Side-chain changes in a minibinder against RimM

A lone tryptophan lies near the C-terminal end of this sequence from ribosome maturation factor RimM of Acidaminococcaceae. With a nearby isoleucine, it forms a hydrophobic ledge at one end of a site that also takes in several strands and loops.

The target sequence: MQKVVLGQIVAPHGVRGDLRIMPLTSNTQLFLDMDYLLLPNERRLQIVKARPHKNIMLVTVKEITSIEEAEKLRGQKVSVYREDMPELPEGRYYVGDLIGLPVVDEEGKQIGIFKDVLQTGSKDVYVIQPPEGRDILVVNIPENIREIDLQNRRIVVRLPEWDEEEIR

The starting binder, 78 residues long: MTIKEILSSMSDKEFLKFSLKLIKFLLKYAEKNPAIKEFGKEVFKAMSDEQLEFFIYLMYKQPDFKKVFDSNKNEVSR

The predicted pose of the binder on its target:
């Protein structure tokens, strides 16, 4: 079954062994929506409660009841199964659902395969792998990303046009 | 004076020169220096969409461009 990493345990919190988890997802609401976390050995931890605190999540799990137990988990990544993740509102997509999709232009010509997303801190950049050559980068703005169609398994883009002689 | 104010005052030629210098700087230092990577993010946040697109176009020509960015994002919006 496909797993999605949500974060990394960075420290215990409190004498009862709550967990400080650094999110590795932009959608930290998932910690509030899920009722479990998986450790790397597939041990399940039942989420009792979760809340944001500064740039981390504070998470109470049923199976960990002391600071000593929590300390043993330091550094471990936590995940959930993809099939248990909630549906996203229209216009939002899990990156894992996009990887491998054909990317086409507005005329239907295949440009390549969706490979990855780069974070700039501003607009995201889609990474497209063409059949040959270097990856193509497309800034995620409506002018460029025209359609994402999971049912028909395609992403429609418009590539910016640049005239290098005009730039000089 | 803010980064955004500085960028918005640049001509296209000034932004090109700035971009080439910033690309060289980030490629050299950003992978190993978190403060420099965070500085890069602040500069990108201050760019207009047109400036960011142009900057990414210039970065695309660099073989090691991915070293400048994080790639652990789980979701996107269209």
């Amino acid at each position: 079954m496909q797993k999605v990493v949500l974060g990394q345990i960075v420290a215990p919190h409190g004498v009862r062994g709550d967990l400080r988890i650094m999110p590795l997802t932009s959608n930290t609401q998932l910690f509030l929506d899920m009722d479990y976390l998986l450790l790397p050995n597939e041990r399940r931890l039942q989420i009792v409660k979760a809340r944001p605190h500064k740039n981390i999540m504070l998470v109470t799990v049923k199976e960990i009841t002391s600071i000593e137990e929590a300390e043993k988990l330091r550094g471990q990544k936590v995940s959930v199964y993809r099939e248990d993740m909630p549906e996203l509102p229209e216009g939002r997509y899990y990156v894992g659902d996009l990887i491998g999709l054909p990317v086409v232009d507005e005329e239907g010509k295949q440009i390549g395969i969706f490979k990855d997303v780069l974070q700039t801190g501003s607009k995201d950049v889609y990474v497209i792998q063409p059949p040959e050559g270097r990856d193509i980068l497309v800034v995620n703005i409506p002018e460029n990303i025209r359609e994402i169609d999971l049912q028909n398994r395609r992403i429609v883009v418009r590539l910016p046009e640049w005239d290098e002689e005009e730039i000089r | 004076m803010t980064i955004k104010e500085i960028l918005s005052s640049m001509s296209d030629k000034e932004f090109l020169k700035f971009s080439l210098k910033l690309i060289k700087f980030l490629l050299k230092y950003a992978e190993k220096n978190p403060a420099i990577k965070e500085f890069g993010k602040e500069v990108f946040k201050a760019m207009s969409d047109e400036q960011l697109e142009f900057f990414i176009y210039l970065m695309y020509k660099q073989p090691d461009f991915k070293k400048v960015f994080d790639s652990n994002k789980n979701e996107v919006s269209r």

Nothing was measured, and every structure and outcome here came from computational prediction. In the starting model, the binder's fourth helix lay against target W162, I167, L137 and V139. A long loop then passed target L118 and Q119, leading to a short strand paired with target Y93. Each design was compared with the template, meaning the best design up to that point.

Y57E+K73L was predicted to bind far worse than the starting binder, and the complex could not be modelled reliably. In the template, Y57 on the fourth helix rested on target W162 and I167 and hydrogen-bonded to E164, while K73 in the long loop formed a salt bridge with target D124. Glutamate would put a negative charge near E164, and leucine could not pair with D124. Either change might have been responsible.

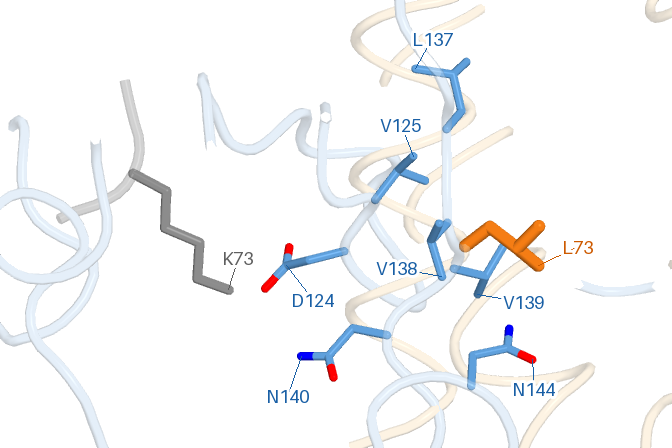
K73L laid onto the template's pose near target D124 and V125, with the old side chain in gray, the new one in orange and target residues in blue. Only one of the repeated predictions is pictured each time, with dashes for its possible hydrogen bonds; the description keeps to bonds found in a majority of the models.

E53D+F65V ranked about level with the template and was not kept. On the fourth helix, D53 preserved the hydrogen bond to target N144 and the contact with W162, trading V139 and I141 for P160. In the loop, the smaller V65 still reached target L137 but not L118. Both shorter side chains may have been tolerated, or their effects may have cancelled.

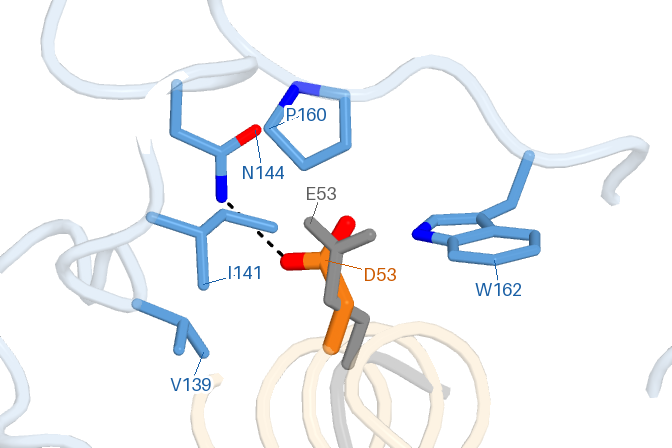
E53D among target V139, I141, N144, P160 and W162.

F54M+K66R left predicted binding essentially unchanged. M54 on the fourth helix stayed against target W162 but gave up I167. In the loop, R66 behaved like the lysine before it, pairing with target D135 while sitting close to the positive charge of target K115.

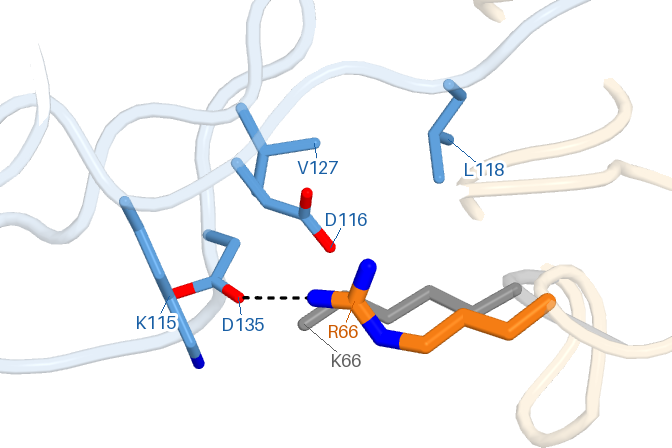
K66R with target K115, D116 and D135.

D49P was a poorer predicted binder. Sitting early in the fourth helix, the proline still touched target I141 but could not replace the aspartate's salt bridge to target K123. That missing charge pair was a likely cause, although binder E53 and K61 also lost contacts further along the helix.

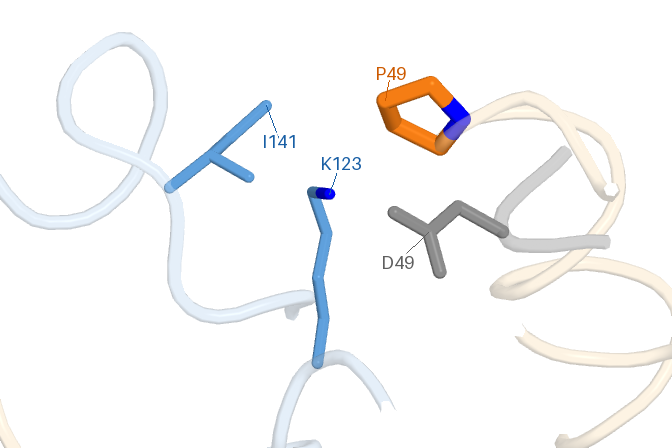
D49P beside target K123 and I141.

N74F was predicted to boost binding and became the template. At this loop position, just before the binder's strand, asparagine had hydrogen-bonded to target T25. Phenylalanine kept the backbone hydrogen bond to target V95 and spread its ring across V4, T25, N27, L30, M85 and Y94. It appeared to fill a largely hydrophobic pocket that the small polar side chain had left vacant. Binder K73 and V76 also gained contacts, with target V117 and V95 respectively.

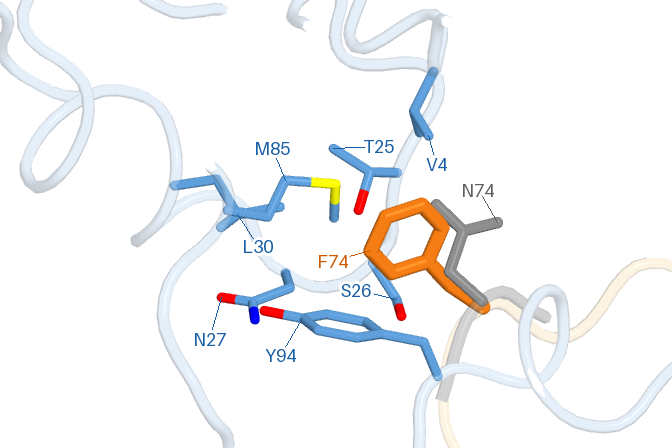
N74F among target V4, T25, N27, L30, M85 and Y94.

F54L+K61Y ranked far below the new template and gave no dependable binding arrangement. Both changes were on the fourth helix, where F54 had covered target W162 and I167 and K61 had only grazed target R134 and E164. Methionine had been tolerated at 54 in an earlier pair, so losing the ring was not an obvious explanation. Leucine's branched shape or tyrosine's bulk could have interfered, but the two were not tested apart.

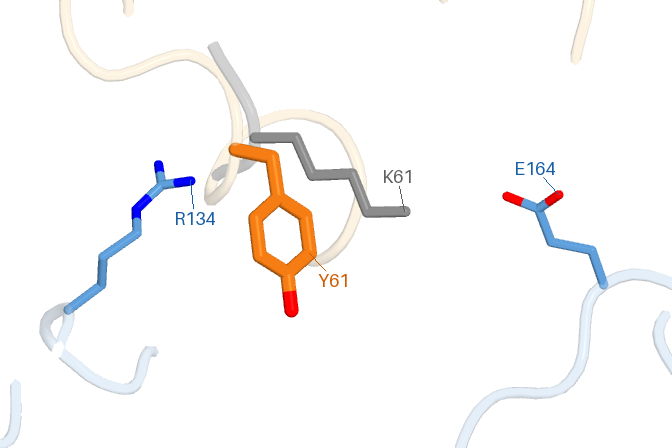
K61Y laid onto the template's pose, with target R134 and E164.

E75Y brought a predicted loss. In the binder's strand, glutamate had made a salt bridge with target R92 and a hydrogen bond with target N27. Tyrosine lay against target L88, R92 and Y94 but made neither polar interaction, suggesting that ring packing was a poor exchange for them.

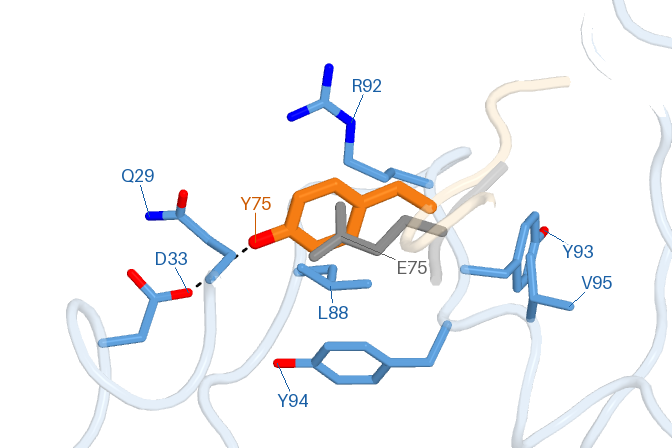
E75Y near target L88, R92 and Y94.

V76W was predicted to diminish binding sharply, leaving the binder's placement uncertain. This strand valine had paired with the backbone of target Y93 and tucked its side chain against V95, V117 and Y126. Valine is compact and suits a strand, and the much larger tryptophan probably could not fit without disturbing that pairing.

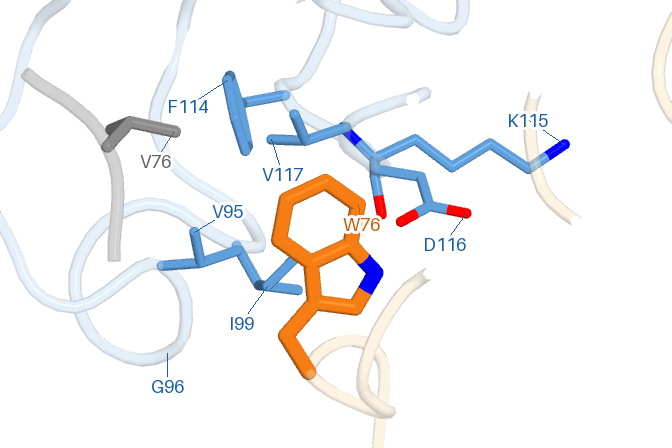
V76W laid onto the template's pose, near target V95, I99, F114 and V117.

With D70H, the design ranked far lower. The local contacts did not explain this, since histidine kept both the packing and the backbone hydrogen bond with target Q119. Its loop neighbour S71 did lose a hydrogen bond involving the backbone at Q119, and binder K61 came near the like charge of target R168. The aspartate may have helped to shape the loop.

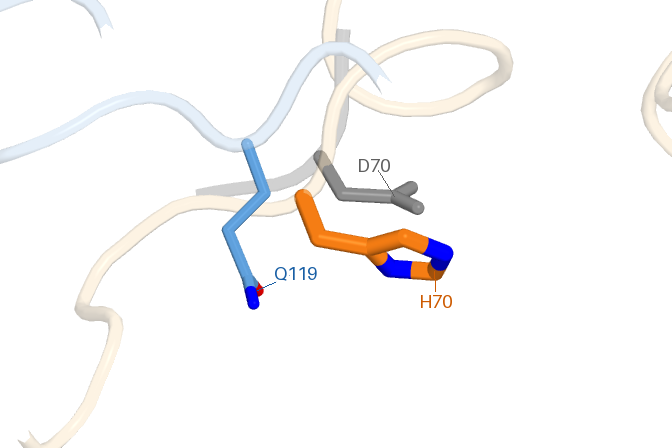
D70H next to target Q119.

L52F+E75N was predicted to bind worse. On the fourth helix, F52 extended the leucine's contact with target K123 to T120, S122, V125 and V139. In the strand, N75 replaced the salt bridge to target R92 with a hydrogen bond and lost touch with N27 and L88. The result agreed with E75Y in pointing to a need for glutamate, although the effect of F52 could not be separated out.

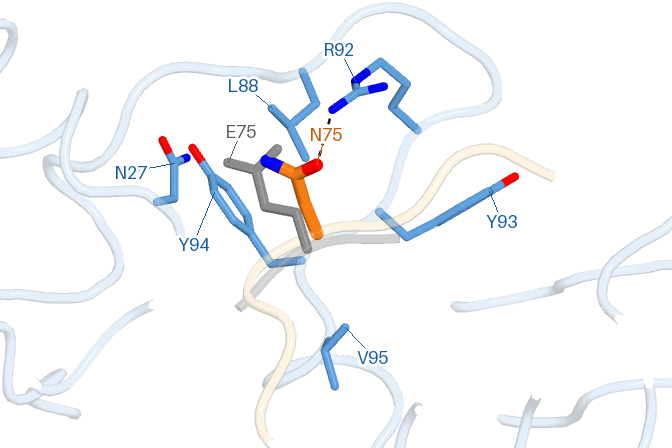
E75N with target N27, L88, R92 and Y94.

F74A ranked lower than the template. Alanine retained the backbone pairing with target V95 and added a hydrogen bond to S26, but all of the ring's packing disappeared. This supported the idea that the benefit at 74 came from filling the pocket.

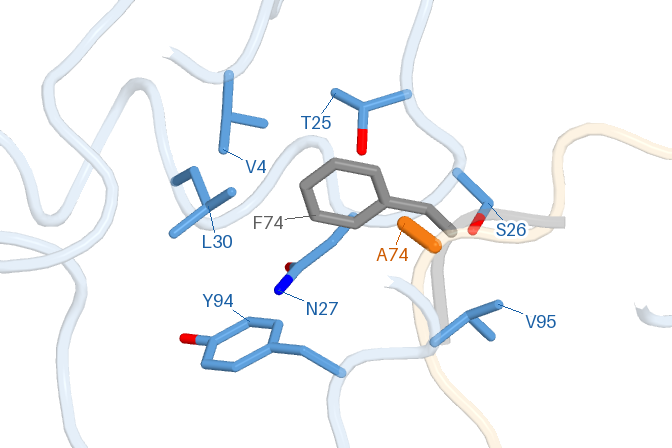
F74A among target V4, T25, S26, L30, Y94 and V95.

F65Y made no real difference to predicted binding, so phenylalanine stayed. The ring at this loop position still lay on target L118 and L137, and its new hydroxyl hydrogen-bonded to target D135. Such a bond may only repay the cost of taking both groups away from water.

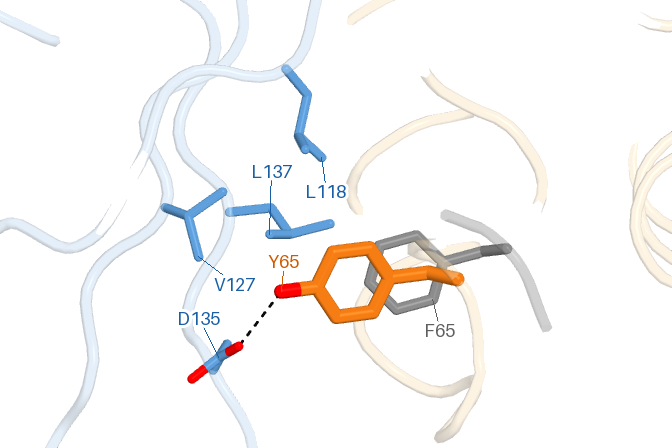
F65Y beside target L118, V127, D135 and L137.

L52Q+Q62S was a poorer predicted binder. Q52 on the fourth helix hydrogen-bonded to target S122 and K123 in place of the leucine's nonpolar contact, while loop position 62 only brushed target R134 before and after. Other contacts shifted both ways, with binder F65 gaining target V127 and binder F69 losing target L118, for example. Position 52 seemed the likelier cause because it was more closely engaged, but it was never changed alone.

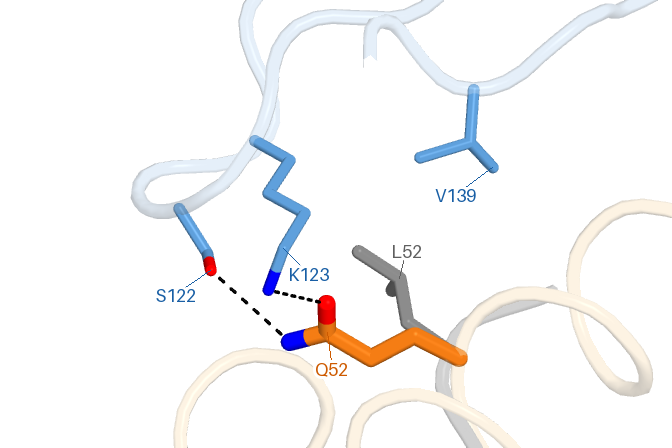
L52Q with target S122, K123 and V139.

R78Y was predicted to diminish binding. The binder's terminal arginine had paired with the backbone of target G91, hydrogen-bonded to the backbones of I145 and R146, and leaned on I148. Tyrosine held no consistent contact with the target. Arginine's reach and hydrogen-bond donors probably pinned down this end of the chain.

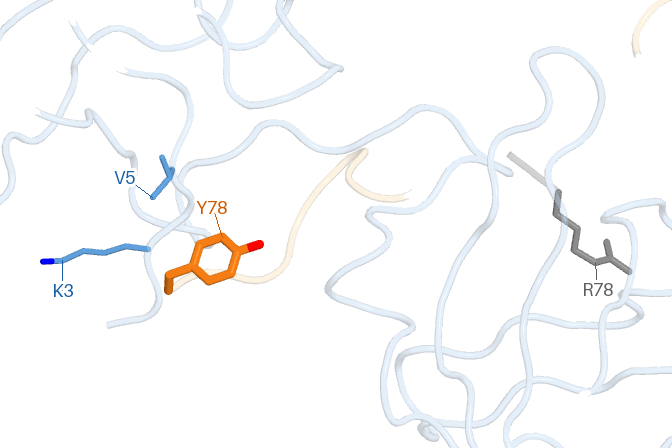
R78Y with the earlier binder laid onto the new pose, showing target K3 and V5.

For F74M, the outcome was a predicted loss. Methionine reached target V4, T25, L30 and Y94 but missed N27 and M85, and binder K73 and V76 lost the contacts they had gained alongside phenylalanine. A flexible hydrophobic chain apparently filled the pocket less well than a broad ring.

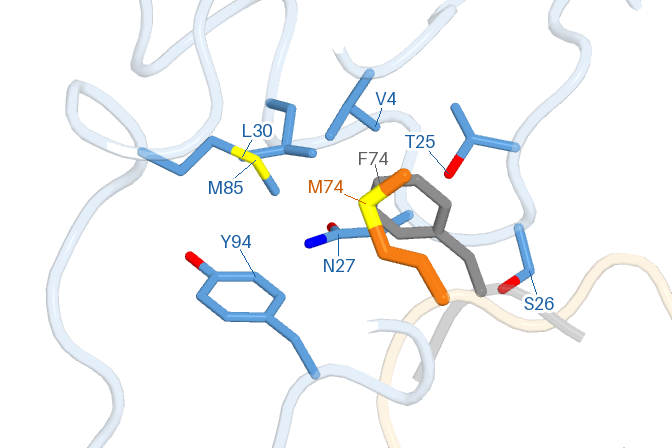
F74M among target V4, T25, N27, L30, M85 and Y94.

K41Y+F44L was predicted to bind much worse. Both positions lie on the third helix, facing the target loop from T120 to S122. Y41 added target T120 to the lysine's contact with G121, whereas L44 only skimmed the T120 that phenylalanine had pressed against. Binder S71 also lost its hydrogen bond to target Q119. These modest differences did not account for so large a drop or show which change caused it.

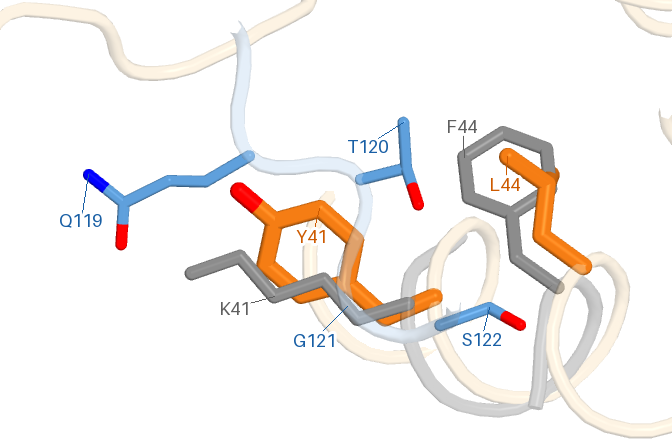
K41Y+F44L facing target Q119, T120, G121 and S122.

E53N+Y60S ranked higher and became the template. On the fourth helix, N53 kept the hydrogen bond to target N144 and moved its packing from V139 to P160 and W162. S60 kept only target L137, giving up the tyrosine's contacts with R134 and D135. Elsewhere, binder N72 gained a hydrogen bond to target D116, and binder K66 lost its salt bridge to D135. Aspartate at 53 had made the same contacts without a predicted gain, so a neutral side chain may have better suited the target's acidic tail. That earlier design differed at other positions, however, and neither change here could be credited alone.

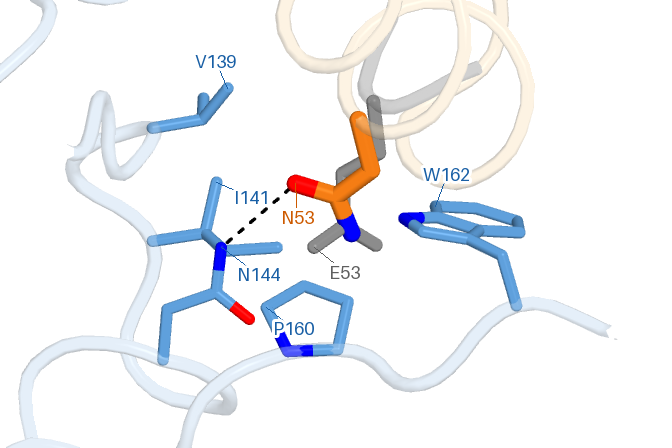
E53N among target V139, I141, N144, P160 and W162.

The best design overall carried E53N+Y60S+N74F. It ranked far higher than the starting binder, and its interface was predicted with confidence.

Its sequence: MTIKEILSSMSDKEFLKFSLKLIKFLLKYAEKNPAIKEFGKEVFKAMSDEQLNFFIYLMSKQPDFKKVFDSNKFEVSR

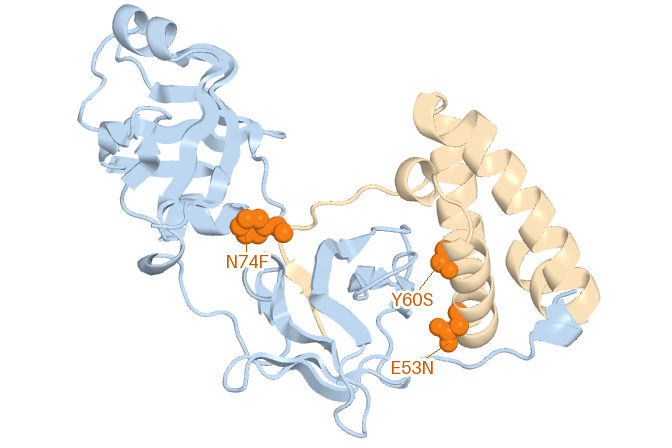
The whole final complex, with the target in pale blue, the binder in pale orange and the side chains of binder N53, S60 and F74 as orange spheres.

The predictions favored a binder that gripped this target closely with its C-terminal segment. Phenylalanine at 74, against target V4, L30, M85 and Y94, outranked asparagine, alanine and methionine. Beyond it, the preferred residues were glutamate at 75 for target R92 and N27, a compact valine at 76, and arginine at 78 for the target backbone at I145 and R146. The aromatic replacements tried at those three positions all ranked lower. Single changes also favored keeping aspartate at binder 49, opposite target K123, and at 70, where the reason was unclear.

The evidence for most other positions came from paired changes and was less certain. It favored keeping binder F54 and Y57 over target W162 and I167, K73 beside target D124, and K41, F44 and L52 along the target's T120 to K123 loop, with the small neutral pair N53 and S60 on the fourth helix. Binder positions 65 and 66 tolerated conservative changes. The predictions argued against removing the charges at binder 49 and 75, crowding position 76, or assuming that an extra hydrogen bond or a bigger side chain would by itself improve a design.